# A minibinder against an HTH hxlR-type protein, edit by edit

The starting design was a 68-residue minibinder that laid two helices and a leading loop against its target, an HTH hxlR-type domain-containing protein from Alphaproteobacteria. Nothing here was made or measured; structures and outcomes alike were computed.

The target: MPELGWVSVSVELAISSSRIYGSVCIVDCKTVKRVNELNLTADVLRALCSSRWAIPVLALLSRESGSRFAVIERRFGLSRHSLTRTLAHLREQGWVMPNPGHGHPLRPEYVLTHAGTVIGAACVRIDDARTRLGLEAPDLSRWTLPVAGGLGDDWTRFGCLQARLNPVTPRALSLTLQAMIGQDLVQRRLEDRFPPVPLYGLTGRGEELAAAVAV

The starting design: QNGRVFSIKQLRTYISIARGLLARFQQEIRDRGGADRAADARDRRMIRNLQELLAALLEELAEALRRQ

The predicted pose of the binder on its target:
Amino acid sequence: MPELGWVSVSVELAISSSRIYGSVCIVDCKTVKRVNELNLTADVLRALCSSRWAIPVLALLSRESGSRFAVIERRFGLSRHSLTRTLAHLREQGWVMPNPGHGHPLRPEYVLTHAGTVIGAACVRIDDARTRLGLEAPDLSRWTLPVAGGLGDDWTRFGCLQARLNPVTPRALSLTLQAMIGQDLVQRRLEDRFPPVPLYGLTGRGEELAAAVAV
Amino acid sequence: QNGRVFSIKQLRTYISIARGLLARFQQEIRDRGGADRAADARDRRMIRNLQELLAALLEELAEALRRQ
């Protein structure tokens, strides 16, 4: 069954009883790392991961110094609606723009802005790591990369990871962790205490993904 | 090119990311030790591009700070 119940109870009991025993809390939520303390900030990473295709599309535009709508559509097998929404999102972030003065109306071309060139270089690294790991673009859910970055090299309780990744819901975090365990990106172990509390950490494969995010 | 005005916080974020990427590309060239000339050439082109962009972003940040 899900470890959510164990983590919630243990954290609450540890917090409520820490004064009585004079003990130091092993998991200190006040020292929680935020994604923005890694080279990609929480805002940028959230914006990248809120769109399924943002990272692959930005990587393509970076590698090929721009691309036409039809080429992007074919490369990823996207519907016109899906690609239109993806490009609208990337334009809203200020990362992508139509190629000025050179695009034919029937064959629109898109290029990276200055900020988009920076973000695109980061996306190439992430996309390369995904490919080396044998993961498909849809395998990177909204929270996969934030979880990888949030775990780093630590063994972490659910509640502390959730605090690092605010505003992730417990349900979204649990589902993401279960998927990442199935992908051999995350491993779970029980803390040696009573009741046992699940801890999460990256596998070697997960560390490769986290390193790409840590640019 | 630049169709949008970025906040000071956004500019600092993009500058930080660019610096991190420069360090990573430079490290990867060192780690390869010349074993892959094509990868080195691609990484050196990206380093030059990022250095130019970093200079532009720093100038934009300085201008934004003067208007504050």

The binder's first helix made most of the contacts. Its I17, A18 and L21 gathered around target V118, its Y14 hydrogen-bonded to target W95, and its R24 and E28 met target R125. The second helix lay along the target from H114 to A121, and the loop reached target E92 to G94, H114 and A115.

## Round 1: R4V

R4V, set against the start, was predicted to be equivalent. In the binder's loop, R4 had hydrogen-bonded to the backbone of target E92 and Q93, whereas valine rested against target G94. Those bonds were apparently replaceable. The start remained the working design.

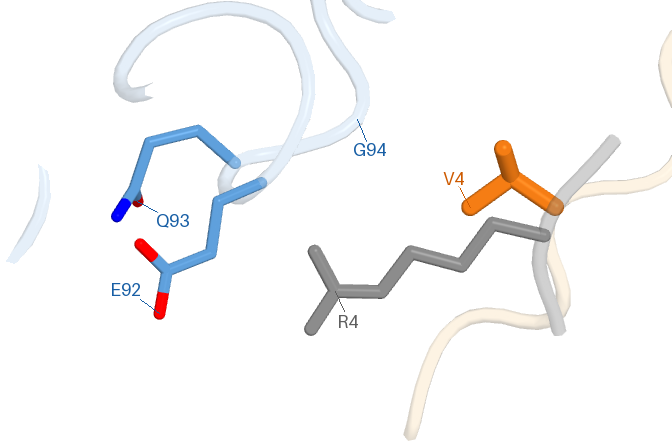
R4V near target E92, Q93 and G94, with the old side chain gray, the new one orange and target residues blue. Each close-up shows one of several predicted models, with close polar atoms joined by dashes; only those that persist from model to model count as bonds in the text.

## Round 2: T13H

Once T13H was made, the predicted interaction was badly undermined. Threonine on the first helix had sat against target T41; with histidine, the binder could not be placed reliably. The ring may have been too bulky for this spot.

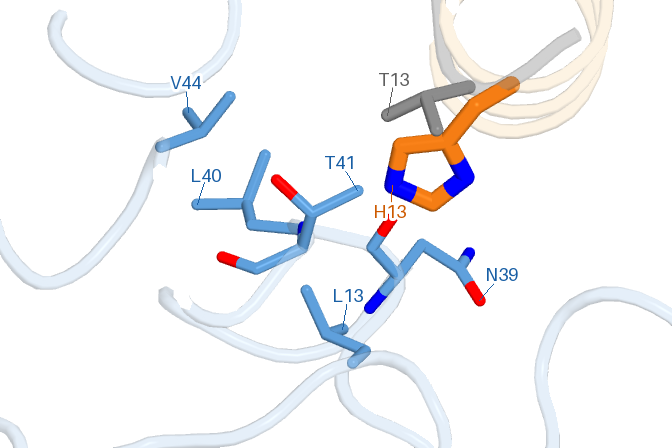
T13H beside target N39, L40, T41 and V44.

## Round 3: R24Q

The R24Q variant's predicted affinity was lower than the working design's. This first-helix arginine had lain against target R125, despite their like charges, and hydrogen-bonded to the backbone of target A214. Glutamine instead bonded to R125 and touched target V215. Relieving the repulsion seemingly did not repay the lost backbone bond.

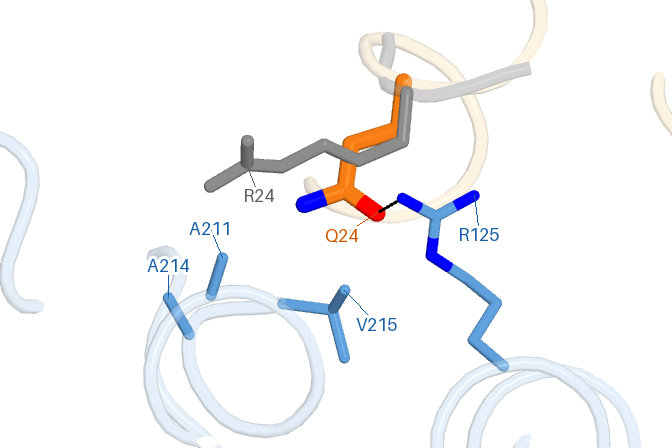
R24Q with target R125, A214 and V215.

## Round 4: L50Q

L50Q in the second helix was predicted to make a far poorer binder. Leucine had leaned on target V118, and the glutamine variant found no dependable binding position. A polar amide was probably ill suited to this hydrophobic surface.

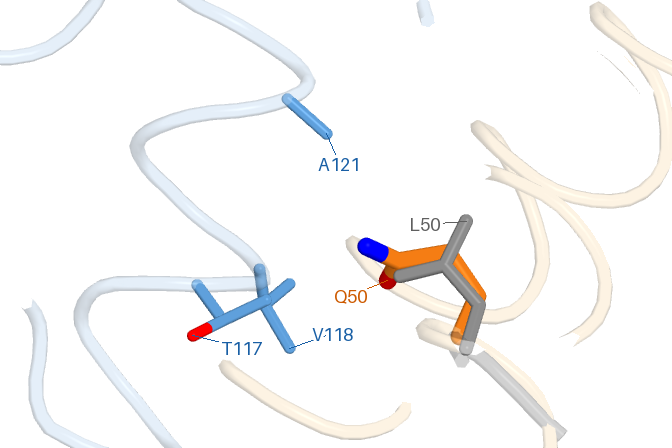
L50Q, laid onto the earlier design's pose, near target T117, V118 and A121.

## Round 5: F6N

Against the working design, F6N was computed to be better. The loop's phenylalanine had rested on target G94 and A115, while asparagine kept no lasting contact with the target. The contacts alone did not explain the gain. F6N was carried forward into the working design.

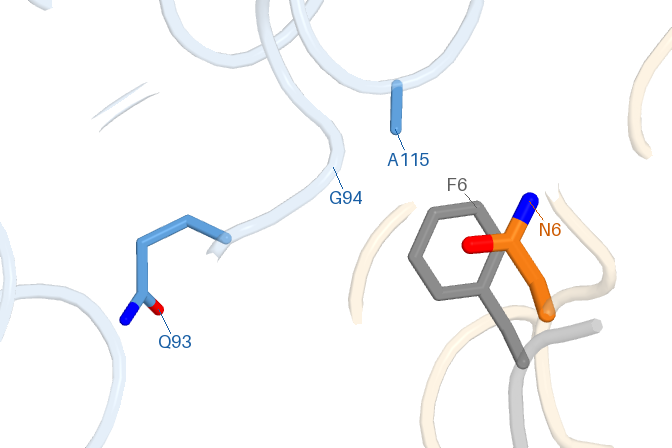
F6N near target Q93, G94 and A115.

## Round 6: Y14F

With Y14F in place, the modelled interaction was greatly weakened. The first-helix ring still met target A115 and I119, and now V118, but without its hydroxyl it lost the hydrogen bond to target W95. The binder shifted: its L50 gained contact with target A121, and its R24 let go of target A214. That single hydroxyl appeared to help hold the whole binder in position.

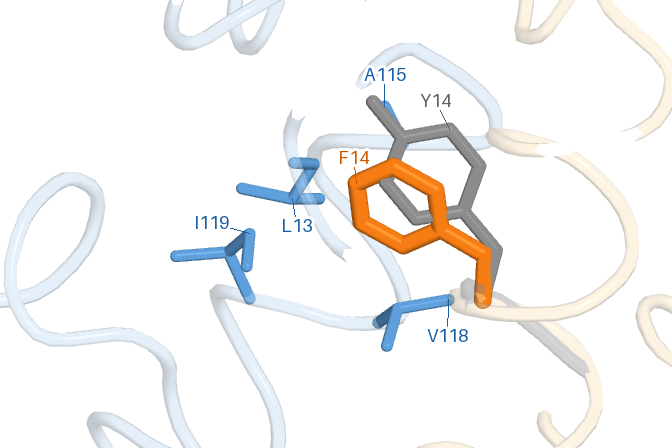
Y14F near target A115, V118 and I119, with the old binder laid onto the new pose.

## Round 7: G20I

The G20I variant's computed affinity fell far below the working design's. Glycine on the first helix had only grazed target N39 and V215. Isoleucine pressed against V215, and binder L50 gained contact with target A121. More contact did not help, perhaps because the helix needed clearance here.

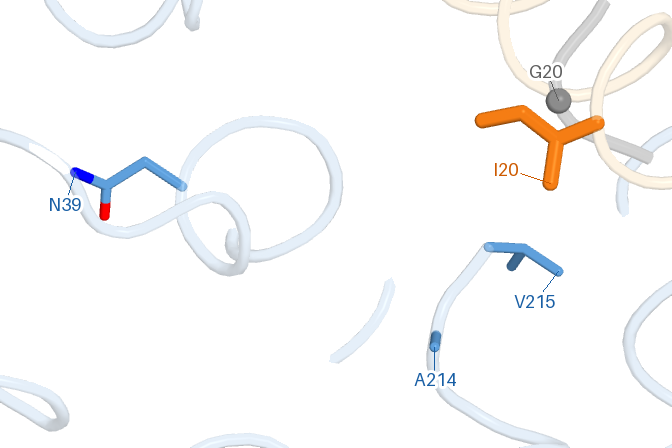
G20I beside target N39, A214 and V215.

## Round 8: L50Y

L50Y gave what was expected to be a poorer binder. In the working design, L50 now only brushed target V118 and A121. Tyrosine lay on A121 and hydrogen-bonded to the backbone of target T117. However, binder L21 lost its packing against target A121 and A122, and binder R24 its bond to target A214. The large ring seemed to win its contacts at the first helix's expense.

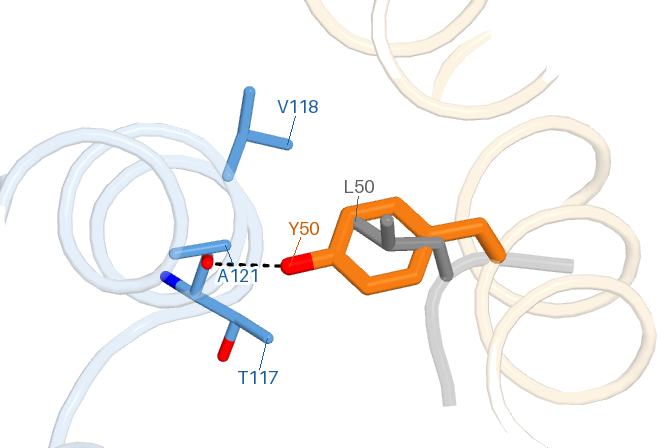
L50Y with target T117, V118 and A121.

## Round 9: G20N

G20N, compared with the working design, was predicted to be worse. Like isoleucine, asparagine settled against target V215, which glycine had scarcely reached. A polar and a hydrophobic side chain had now both cost something, suggesting that the trouble was added bulk.

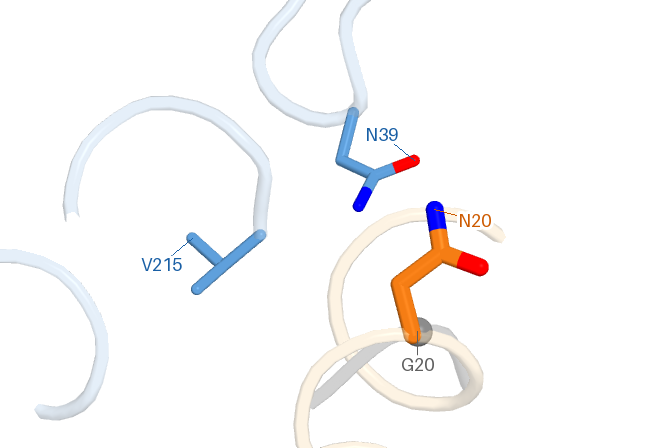
G20N beside target N39 and V215.

## Round 10: R24W

Once R24W was introduced, the predicted interaction suffered severely. Arginine had spanned target R125 and the A214 backbone; the tryptophan variant gave no trustworthy arrangement to inspect. Taken with glutamine, this suggested that the site favored arginine's long, flexible reach to the backbone.

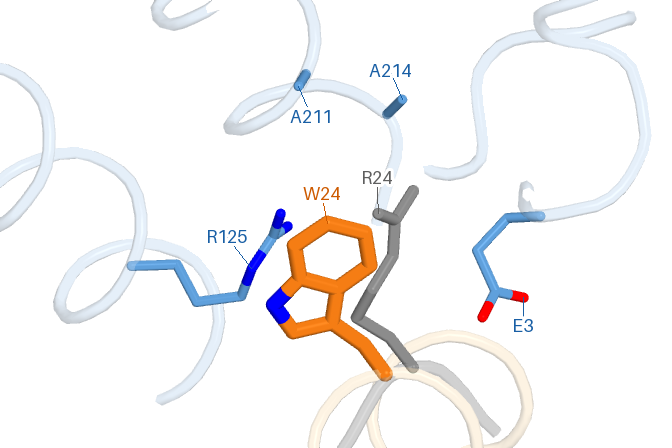
R24W among target E3, R125, A211 and A214.

## Round 11: E28Y

The E28Y variant's modelled affinity was far lower than the working design's. Glutamate on the first helix had formed a salt bridge with target R125, and with tyrosine the binder's placement became uncertain. Losing the negative charge was a plausible cause, especially with binder R24 so close to R125, though the ring's bulk could also have mattered.

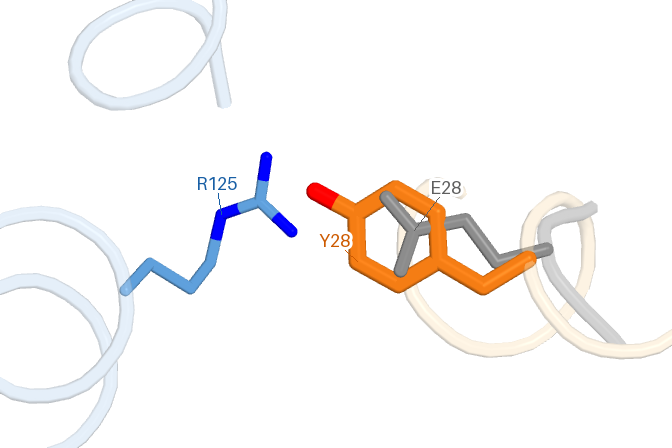
E28Y, laid onto the earlier design's pose, with target R125.

## Round 12: L53A

L53A in the second helix was predicted to make a far better binder. Alanine kept leucine's contacts with target H114 and T117, and its neighbors gained others. Binder R45 hydrogen-bonded to the backbone of target R63, binder L50 packed against target A121, and binder A56 met target H114. The smaller side chain probably let the helix settle closer. L53A joined F6N in the working design.

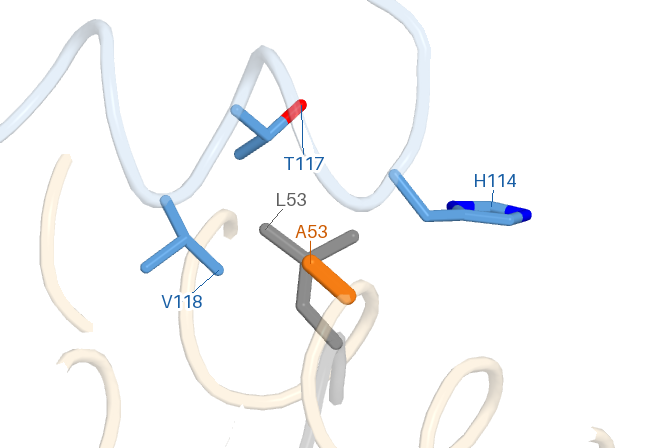
L53A against target H114, T117 and V118.

## Round 13: L50V

Against this new working design, L50V was computed to be equivalent. Leucine had rested on target V118 and A121; valine only skimmed target T117 and A121. Binder F25 and L57 picked up target A121 and A115, respectively, while binder R45 lost its bond to target R63. These changes may have balanced out, and leucine stayed.

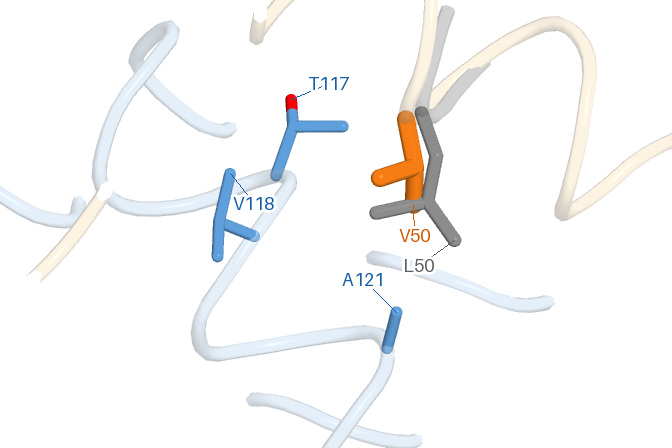
L50V with target T117, V118 and A121.

## Round 14: Q1E

With Q1E made, the predicted interaction was preserved. The binder's first residue had bonded to target H114 at the start, but by now had no stable partner. Glutamate merely grazed target M97 and P98, so the loop's tip seemed to matter little. The edit was not kept.

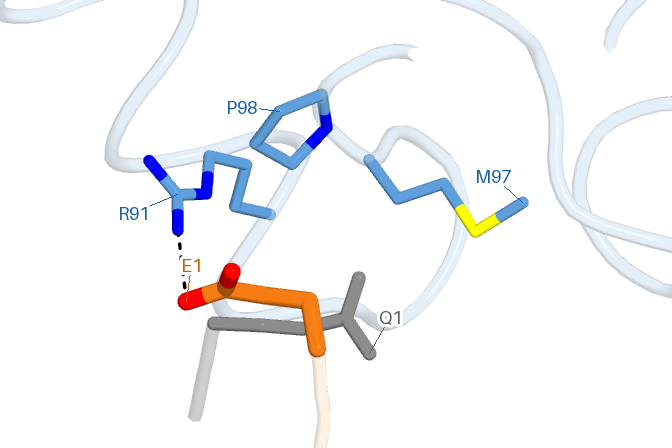
Q1E near target R91, M97 and P98.

## Round 15: N49G

The N49G variant's expected affinity was about that of the working design. Asparagine and glycine alike made only glancing contact from the second helix to target T117. Binder M46 gained target V124, while binder R45 lost its bond to target R63. The working design was unchanged.

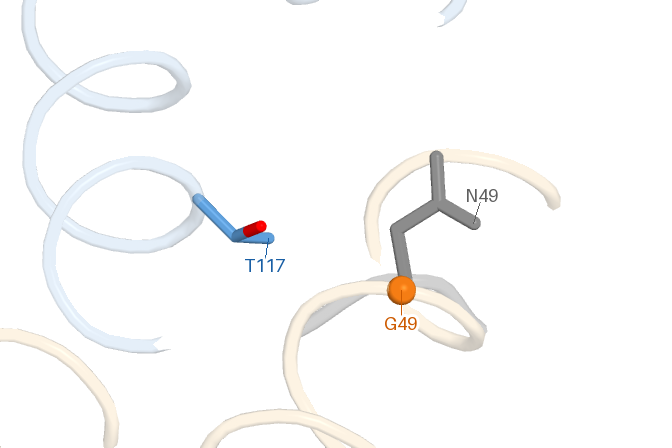
N49G beside target T117.

## Round 16: N49S

N49S left the binder predicted to be on par with the working design. Serine, too, hardly reached target T117, and the bond from binder R45 to target R63 again disappeared without evident cost. That bond was therefore unlikely to be the main source of the gain from L53A. Asparagine stayed.

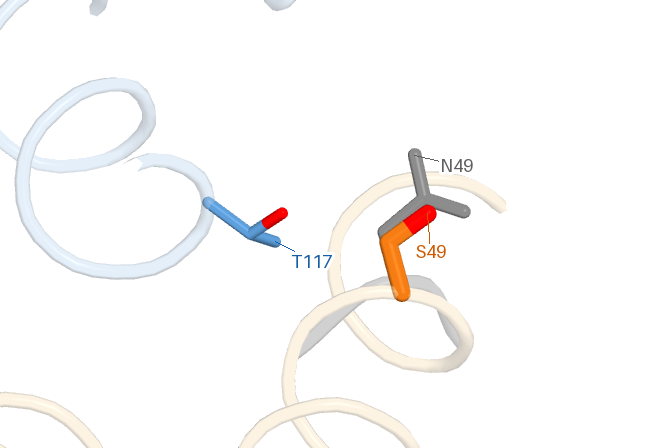
N49S beside target T117.

## F6N+L53A

The best design overall was F6N+L53A. It was predicted to bind far better than the start, with a confidently modelled interface.

Its sequence: QNGRVNSIKQLRTYISIARGLLARFQQEIRDRGGADRAADARDRRMIRNLQEALAALLEELAEALRRQ

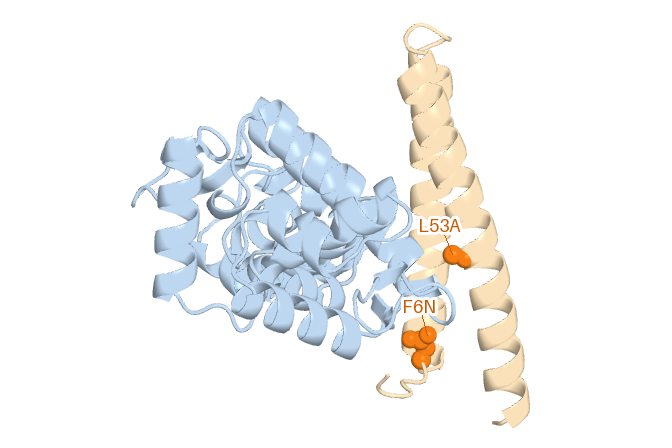
The whole final complex, with the target pale blue, the binder pale orange and the side chains changed by F6N+L53A as orange spheres.

So what did this target want from a binder? The predictions favored a first helix with a hydrophobic face, I17, A18 and L21, over target V118 and its neighbors. Around that face they favored specific polar partners: the hydroxyl of binder Y14 for target W95, binder R24 for the backbone of target A214, and the acidic binder E28 for target R125. They also preferred the compact threonine at binder position 13 and glycine at 20.

On the binder's second helix, they favored a small side chain at 53, facing target H114 and T117, and an aliphatic one, leucine or valine, at 50. In the loop, asparagine was preferred to phenylalanine at 6, while binder positions 1, 4 and 49 tolerated what was tried. The changes to avoid were added bulk at 13 or 20, glutamine or tyrosine at 50, and giving up the polar partnerships at 14, 24 and 28.